Reading an antibody interface with MraZ

An arginine projects from a strand of MraZ, a transcriptional regulator from Mesomycoplasma hyopneumoniae, and meets two aspartates and a phenylalanine of the starting antibody Fv. All structures and binding outcomes here are computed, and none has been measured.

Target: MFGTVFRILDEKNRIVMPPAFRNELEGDFYISANLEKILEIRSQTEFDLLAQKIGKANSLDPKLRDFARYFFGNTVKVSADKQGRFLIPKNLLDLATISKNLYLIGVNNKIEIWPEQRYEQFYAKFSDSEMTADLEKELLKSGVEL

Starting antibody: VH: QVQLQESGPGLVKPSETLSLTCTVSGFLVSISAAHWVRQAPGKGLEWLGVIFNDGDAQYNTPFTSRLTISVDTSKNQFSLKLSSVTAADTAVYYCARFRYSSQDHWGQGTLVTVSS VL: EIVLTQSPDFQSVTPKEKVTITCRASQSINNYLHWYQQKPDQSPKLLIKHASTLESGIPSRFSGSGSGTDFTLTINSLEAEDAATYYCQQSLDILLTFGQGTKLEIK

Predicted complex (target, then binder):
């Protein structure tokens, strides 16, 4: 899943799932919150893979159990209605500080949901030549050549 | 700097289709949305709809059968078509970007007169 | 549809006086209420966002208050340049609506 899509919540906290993303989700999907308080959408398949990884790591480490409680405790399963709209629960909107305007960003195997201003501030960083040069150096250290 | 500008024919015959273009600079239509608002002479503001960067749109209820709003990312433009116009569709038409977390931007508006 | 009703429709006012314009929503809109000023032959200009937050560059004589269904725009000391039509607008729903407008004129 790739690309950035702008959306506006209606009065019932619903948005239309972008058609480009809908085909990859295949029915019901999951909304979670990550540690940066950005919302994430995963297909059933991608969510099951992630849940299995968290379950395997979760046994005796109290920090991993705390993460699992946070992550799964803030996860909901949703589906789109006949008009392609889905509800974002108010507790997740509050957690992510989303009011009305938001961005959906395809990030390979998941969709991220960002508050409008937070995403725009993030994107603006890529106009800074020192920041992009530093990022390019880190990518080269990791074996990624651009 | 963000700038929006409406363009199109100033005169349209009744029963025909009104067509307008909003040309945008200072941001990319490929990552944004735009609203259309109109104002009949001496009247208030009437919201027509919103177009999203992926081509999805939402329309004000009275216009759902006559109004089409679209986006052309290759031209950095938004478009409006209103079919079956009457004298009641005579108005100044605005395109706008509403950003209540930051500054709003409005085009200068273009008057469209529906007359024989 | 969320209906916004402004009062008054028209007001003739003396410079330096305090002016109050009200906007009433047909249902609760929390603080998703915004105020615009429009001068003749100009585009609307945002004055107040989210009921009470003054937009950058707007004079401090403008203020907004309210939440839920009842909202007020106040001009504390009217200046001649404030003669305009004022609109409230809600953004709780994606279907945006405007009030019918309040025209202020200088006596």
């Amino acid at each position: 899943m790739f690309g950035t899509v702008f959306r506006i919540l209606d009065e019932k906290n619903r948005i239309v799932m972008p058609p480009a993303f809908r085909n990859e989700l295949e029915g019901d999907f999951y909304i979670s919150a990550n540690l940066e308080k950005i919302l994430e959408i995963r297909s059933q398949t991608e969510f099951d893979l992630l849940a299995q990884k968290i379950g395997k790591a979760n046994s005796l480490d109290p920090k991993l159990r705390d993460f699992a409680r946070y992550f799964f405790g803030n996860t909901v399963k949703v589906s789109a209605d006949k008009q392609g709209r889905f509800l974002i629960p108010k507790n997740l909107l509050d957690l992510a500080t989303i009011s009305k305007n938001l961005y959906l960003i395809g990030v390979n195997n998941k969709i991220e949901i960002w508050p409008e201003q937070r995403y725009e501030q993030f994107y603006a960083k890529f106009s800074d030549s020192e920041m992009t040069a530093d990022l390019e150096k880190e990518l080269l250290k990791s074996g990624v050549e651009l | 700097q963000v700038q929006l500008q409406e363009s199109g024919p100033g005169l349209v015959k009744p029963s025909e289709t009104l067509s307008l273009t909003c040309t945008v600079s200072g941001f990319l239509v490929s990552i944004s949305a735009a609203h259309w608002v109109r104002q009949a002479p001496g009247k208030g503001l009437e919201w027509l709809g919103v177009i999203f960067n992926d081509g999805d749109a939402q329309y004000n209820t009275p216009f759902t059968s006559r109004l089409t709003i679209s986006v052309d990312t290759s031209k950095n433009q938004f478009s409006l078509k209103l079919s079956s116009v009457t004298a009641a569709d005579t108005a100044v038409y605005y395109c706008a970007r509403f950003r209540y977390s930051s500054q709003d931007h409005w085009g200068q508006g273009t008057l469209v007169t529906v007359s024989s | 549809e969320i209906v916004l009703t402004q009062s008054p429709d028209f007001q003739s006012v003396t410079p330096k006086e305090k002016v109050t314009i009200t906007c009433r929503a047909s249902q609760s809109i929390n603080n998703y209420l915004h105020w615009y000023q429009q001068k003749p032959d100009q585009s609307p200009k945002l004055l107040i966002k989210h009921a009470s937050t003054l937009e950058s560059g707007i004079p401090s004589r403008f203020s907004g208050s309210g939440s839920g269904t009842d909202f007020t725009l106040t001009i504390n000391s009217l200046e001649a340049e404030d003669a305009a039509t004022y609109y409230c607008q809600q953004s709780l729903d994606i279907l945006l609506t405007f009030g019918q407008g309040t025209k202020l004129e200088i006596k």

Antibody residues are marked HC (heavy chain) or LC (light chain), and unmarked residues belong to MraZ. Numbering is sequential along each chain.

HC Asp56 forms a salt bridge with that arginine, Arg7, while LC Leu92 rests against Glu11 and hydrogen-bonds through its backbone to Lys100. Is HC Asp56 to Tyr with LC Leu92 to Asp favourable or unfavourable for binding?

Result: Favourable, by prediction, and this variant becomes the running best. The tyrosine lies against Arg7 and Val16. The new aspartate adds a salt bridge to Lys100 and a backbone hydrogen bond with Glu11. Pairing with the lysine plausibly helps, though neither mutation is tested alone.

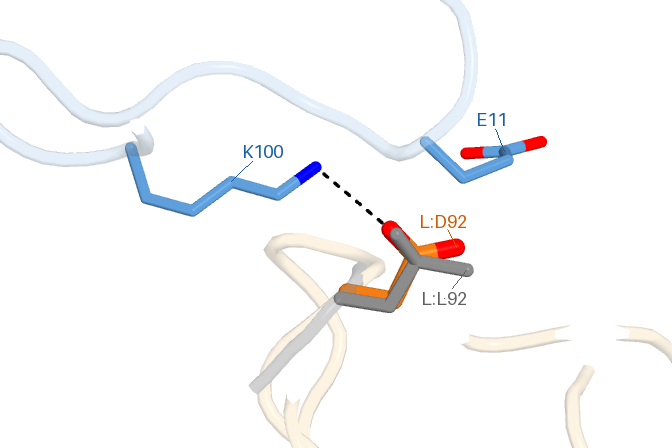
LC Leu92 to Asp beside Glu11 and Lys100, with the old side chain gray, the new one orange and target residues blue. Dashes in these pictures mark polar contacts in a single prediction; the text counts only contacts that most of the models share.

HC Ala34 has no steady target contact, and LC Asp93 touches Glu11, close to both its negative charge and that of Asp10. Should you expect HC Ala34 to Val with LC Asp93 to Ser to change binding?

Result: Predicted binding stays about the same, and neither mutation is kept. The valine makes no lasting contact and the serine only grazes Glu11. Reduced repulsion may offset lost packing.

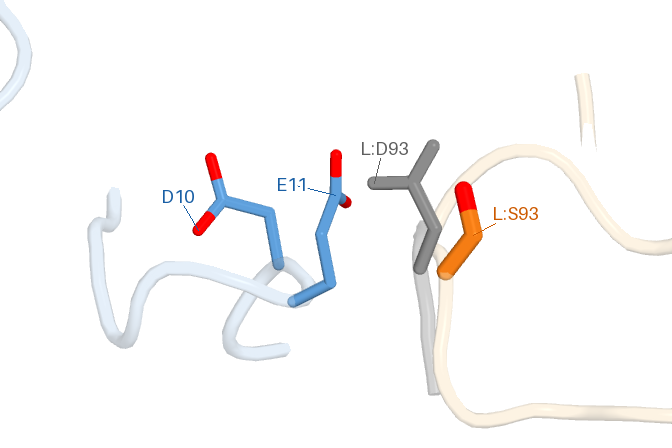
LC Asp93 to Ser beside Asp10 and Glu11.

The backbone of HC Ile31 bonds to Tyr103, and LC Asp92 pairs with Lys100. Does HC Ile31 to Arg with LC Asp92 to Asn weaken the interaction?

Result: No, the modelled interaction is essentially unaffected, and the running best stands. The neutral asparagine loses the salt bridge, while the arginine packs and hydrogen-bonds with Tyr123, perhaps compensating.

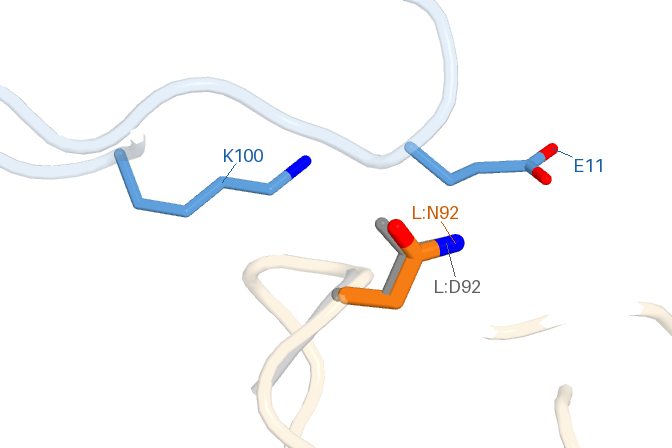
LC Asp92 to Asn beside Glu11 and Lys100.

HC Tyr56 covers Arg7 and Val16, and HC Tyr100 leans on Lys100 and Asn101. How does HC Tyr56 to Asp with HC Tyr100 to Thr alter recognition?

Result: Predicted recognition improves slightly, and both mutations carry forward. The Arg7 salt bridge returns, and the threonine bonds to Glu116 through both backbone and side chain. A small polar residue may suit this spot better than a ring.

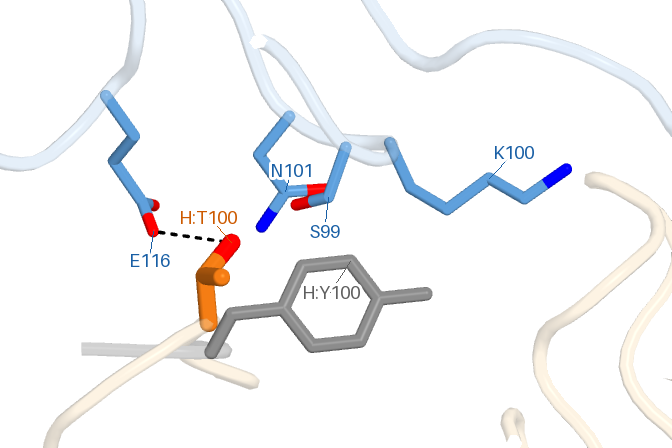
HC Tyr100 to Thr among Ser99, Lys100, Asn101 and Glu116.

HC Ile31 now touches Tyr123 as well as Tyr103, and HC Asp56 pairs with Arg7. What happens when the antibody carries HC Ile31 to Leu and HC Asp56 to Tyr?

Result: Binding is expected to stay level, so the running best is unchanged. The leucine adds contact with Thr4, and the tyrosine trades the salt bridge for packing on Arg7 and Val16. Either way of meeting Arg7 seems acceptable.

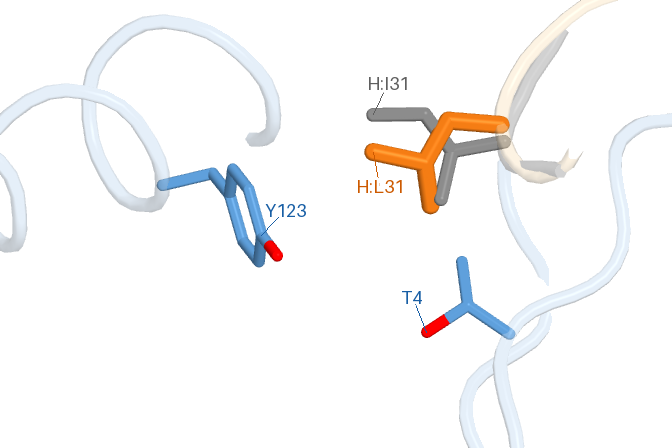
HC Ile31 to Leu beside Thr4 and Tyr123.

HC Phe52 spans Phe6, Arg7 and Ile8, whereas HC Phe98 only brushes Asn101 and Glu116. How would binding shift with HC Phe52 to Met and HC Phe98 to His?

Result: It is predicted to weaken, and the variant is dropped. The histidine reaches Phe6 and Ile8 and bonds to Asn101, but the methionine misses Arg7 and HC Asp56 loses its salt bridge. A flat ring may support the arginine better than a flexible chain.

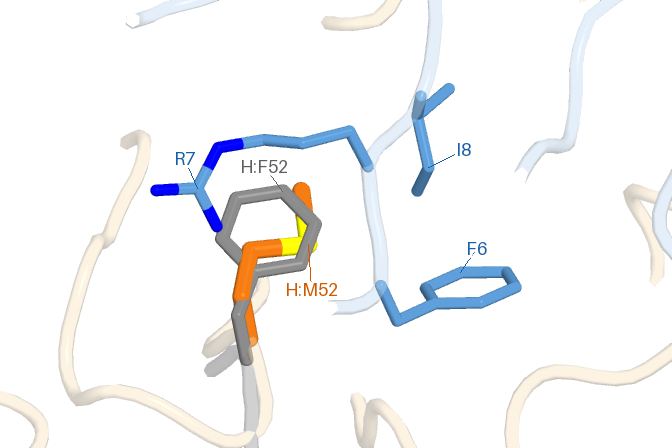
HC Phe52 to Met against Phe6, Arg7 and Ile8.

HC Arg97 forms a salt bridge with Glu120, as LC Asp92 does with Lys100. Is HC Arg97 to His with LC Asp92 to His favourable or unfavourable?

Result: Neither; it looks neutral in the model and is not kept. Both bridges vanish, but HC Val29 meets Tyr123 and HC Ser32 meets Phe6 and Tyr103, which may make up the difference.

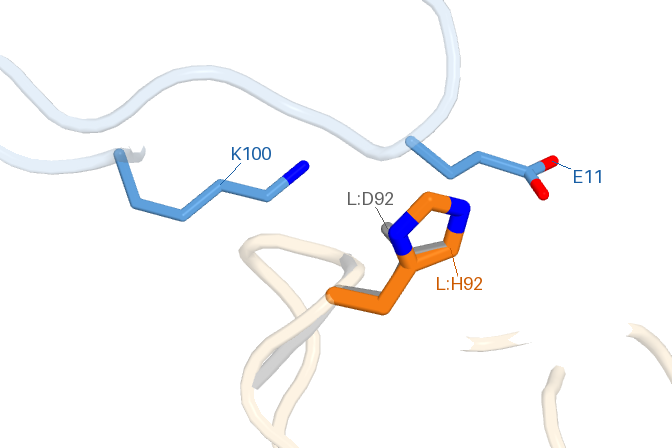
LC Asp92 to His beside Glu11 and Lys100.

HC Asn53 hydrogen-bonds to the backbone of Thr4 and Phe6 and touches Val5, while LC Asp92 holds Glu11 and Lys100. Should you expect HC Asn53 to Ser with LC Asp92 to Phe to leave binding intact?

Result: No, computed binding changes for the worse, and the running best stays. The serine scarcely reaches Thr4, and the phenylalanine rests on Glu11 with no charge to offer Lys100. Serine is probably too short to replace the amide's bonds, though either mutation could contribute.

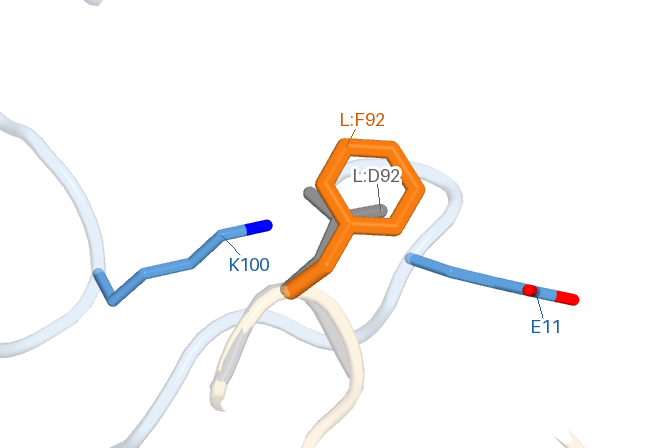
LC Asp92 to Phe beside Glu11 and Lys100.

LC Tyr32 lies against Ser99 and Lys100, and LC Ile94 against Ile8 and Asp10. Does LC Tyr32 to Glu with LC Ile94 to Asn weaken the interaction?

Result: Yes, the predicted interaction weakens, and both are discarded. The asparagine gains bonds to the backbone of Ile8 and Leu9. However, the glutamate touches only Lys100, without a salt bridge, and LC Asp92 loses its own bridge. The new bonds may not repay the cost of burying polar groups.

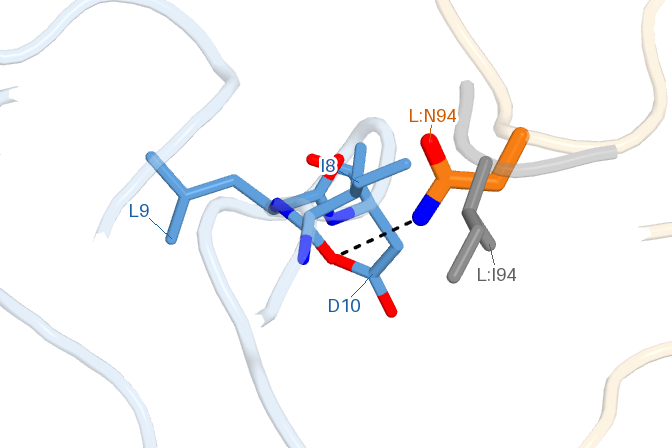
LC Ile94 to Asn beside Ile8, Leu9 and Asp10.

HC Asn53 grips the strand backbone at Thr4 and Phe6, near where HC Asp56 meets Arg7. How does HC Asn53 to Phe with HC Asp56 to Tyr alter recognition?

Result: Modelled recognition worsens, and the variant is set aside. The tyrosine again covers Arg7 and Val16, but the phenylalanine finds no stable contact. Since this tyrosine is tolerated in earlier variants, the missing amide is the likelier cause.

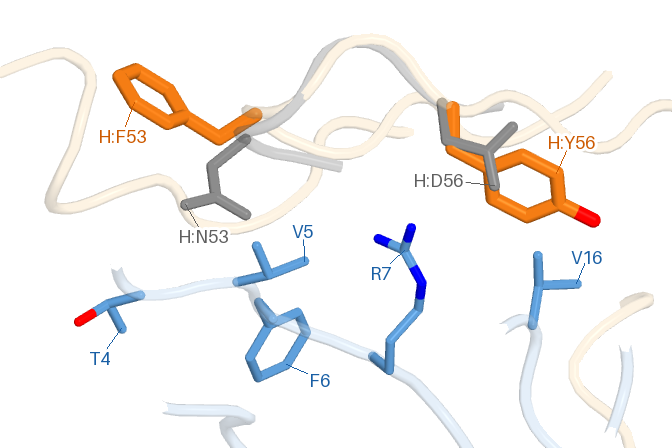
HC Asp56 to Tyr and HC Asn53 to Phe near Thr4, Val5, Phe6, Arg7 and Val16.

HC Ser30 skims Thr4, while HC Asp54 touches Val5 and forms a salt bridge with Arg7. What happens with HC Ser30 to Thr and HC Asp54 to Phe?

Result: Predicted binding deteriorates sharply, and neither is kept. The antibody cannot be placed reliably, so there are no new contacts to interpret. Replacing a charged partner of Arg7 with a bulky ring is the more drastic change, and the more plausible culprit.

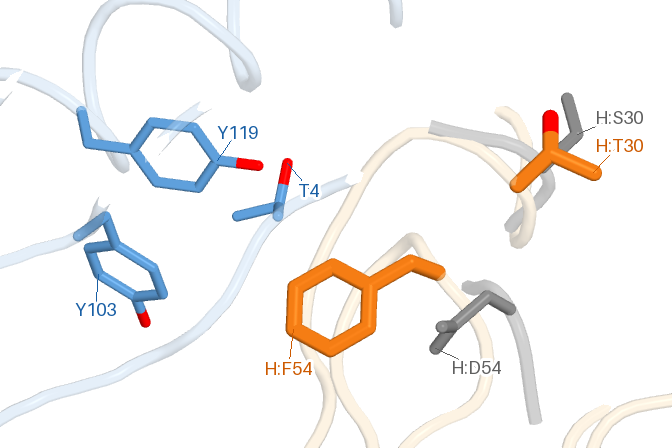
HC Asp54 to Phe and HC Ser30 to Thr, with the old antibody laid onto the new pose and Thr4, Tyr103 and Tyr119 drawn.

HC Asn53 bonds to Thr4 and Phe6, whereas LC Ser91 hardly reaches Lys100. How would binding shift with HC Asn53 to Leu and LC Ser91 to Gln?

Result: It is expected to weaken, and the running best holds. The glutamine stays marginal and the leucine loses hold of the strand. Leucine is about the size of asparagine, which suggests that hydrogen bonding matters here more than bulk.

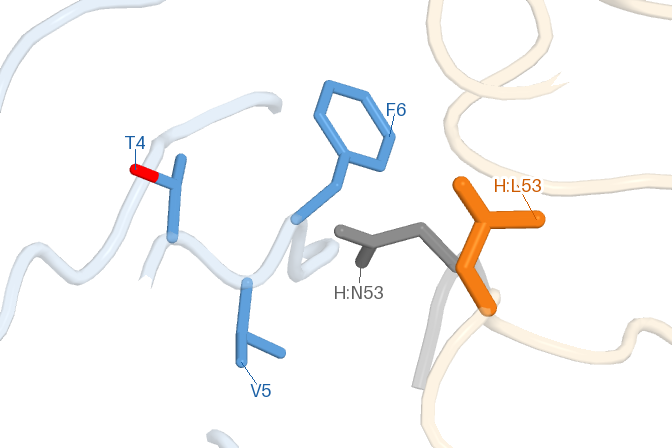
HC Asn53 to Leu beside Thr4, Val5 and Phe6.

HC Ile31 contacts Tyr103 and Tyr123, and HC Thr100 bonds to Glu116. Is HC Ile31 to Leu with HC Thr100 to Asp favourable or unfavourable?

Result: Favourable in the prediction, giving a new running best. The leucine adds Thr4 again. The aspartate bonds to Ser99 and the backbone of Lys100 and Asn101, and the HC Phe98 backbone also gains a bond to Asn101. A carboxylate accepts several hydrogen bonds, which probably outweighs its closeness to Glu116, although the leucine may contribute.

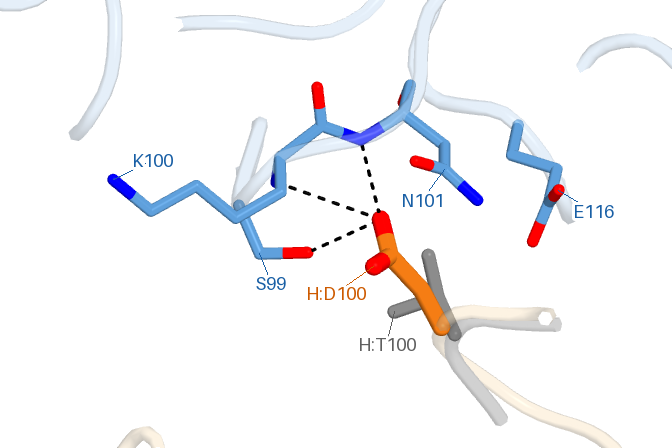
HC Thr100 to Asp among Ser99, Lys100, Asn101 and Glu116.

HC Arg99 forms salt bridges with Glu116 and Glu120 on a helix, and LC Ile94 sits against Ile8 and Asp10. Should you expect HC Arg99 to Glu with LC Ile94 to His to change binding?

Result: Yes, slightly for the worse by prediction, so neither carries forward. The histidine keeps both contacts, while the glutamate loses both bridges and faces the like charge of Glu120. Charge reversal probably accounts for the loss, but the contacts do not explain why it is so mild.

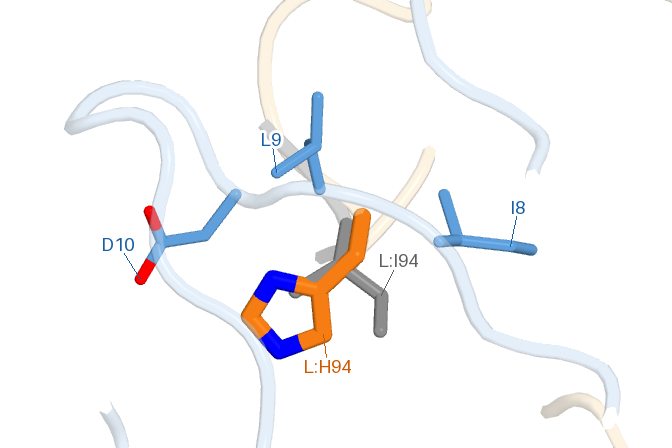
LC Ile94 to His beside Ile8, Leu9 and Asp10.

HC Asp100 bonds along the loop from Ser99 to Asn101, and LC Asp92 pairs with Lys100 in the same loop. Does HC Asp100 to Tyr with LC Asp92 to Phe weaken the interaction?

Result: Yes, the computed interaction weakens, and the variant is dropped. The tyrosine has no settled contact, and the phenylalanine touches Glu11 but forfeits the salt bridge. This loop appears to prefer small acidic partners to rings.

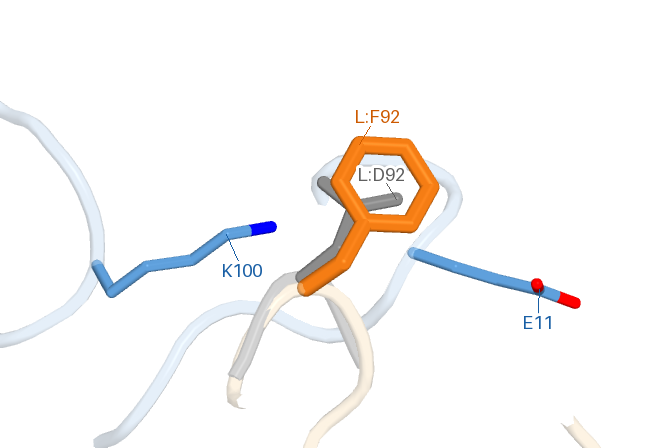
LC Asp92 to Phe beside Glu11 and Lys100.

The best variant overall differs from the start by HC Ile31 to Leu, HC Tyr100 to Asp and LC Leu92 to Asp. It is predicted to bind far better, with a confidently modelled interface.

Its sequence: VH: QVQLQESGPGLVKPSETLSLTCTVSGFLVSLSAAHWVRQAPGKGLEWLGVIFNDGDAQYNTPFTSRLTISVDTSKNQFSLKLSSVTAADTAVYYCARFRDSSQDHWGQGTLVTVSS VL: EIVLTQSPDFQSVTPKEKVTITCRASQSINNYLHWYQQKPDQSPKLLIKHASTLESGIPSRFSGSGSGTDFTLTINSLEAEDAATYYCQQSDDILLTFGQGTKLEIK

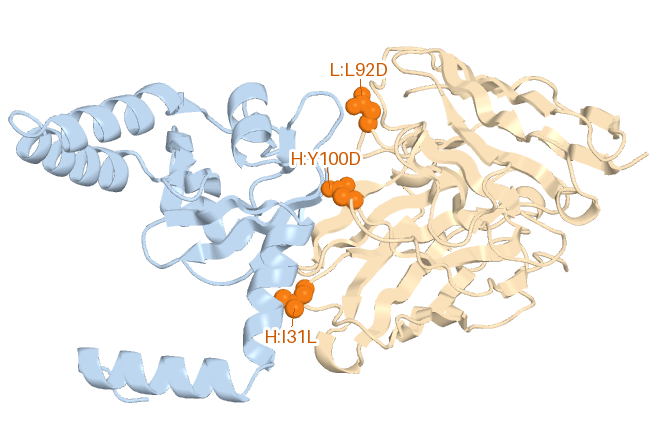
The whole final complex, with MraZ pale blue, the antibody pale orange and side chains that differ from the start as orange spheres.

So what does MraZ want from a binder? Along the strand from Thr4 to Ile8, the predictions favour an amide at HC Asn53 to bond with the backbone, a ring at HC Phe52 for packing, and an acid at HC Asp54 for Arg7. Around Lys100 they favour the small acids HC Asp100 and LC Asp92, although the latter can be replaced when other contacts appear. LC Tyr32 and LC Ile94 supply packing, and HC Arg99 is mildly preferred opposite the acidic helix. HC positions 31 and 56 look more permissive.

Because the mutations come in pairs, these assignments remain inferences. The predictions argue against removing the HC Asn53 amide, replacing the HC Phe52 ring, or making LC positions 32 and 94 more polar together. They also disfavour rings at both HC 100 and LC 92 and, most strongly, the variant with a ring in place of HC Asp54.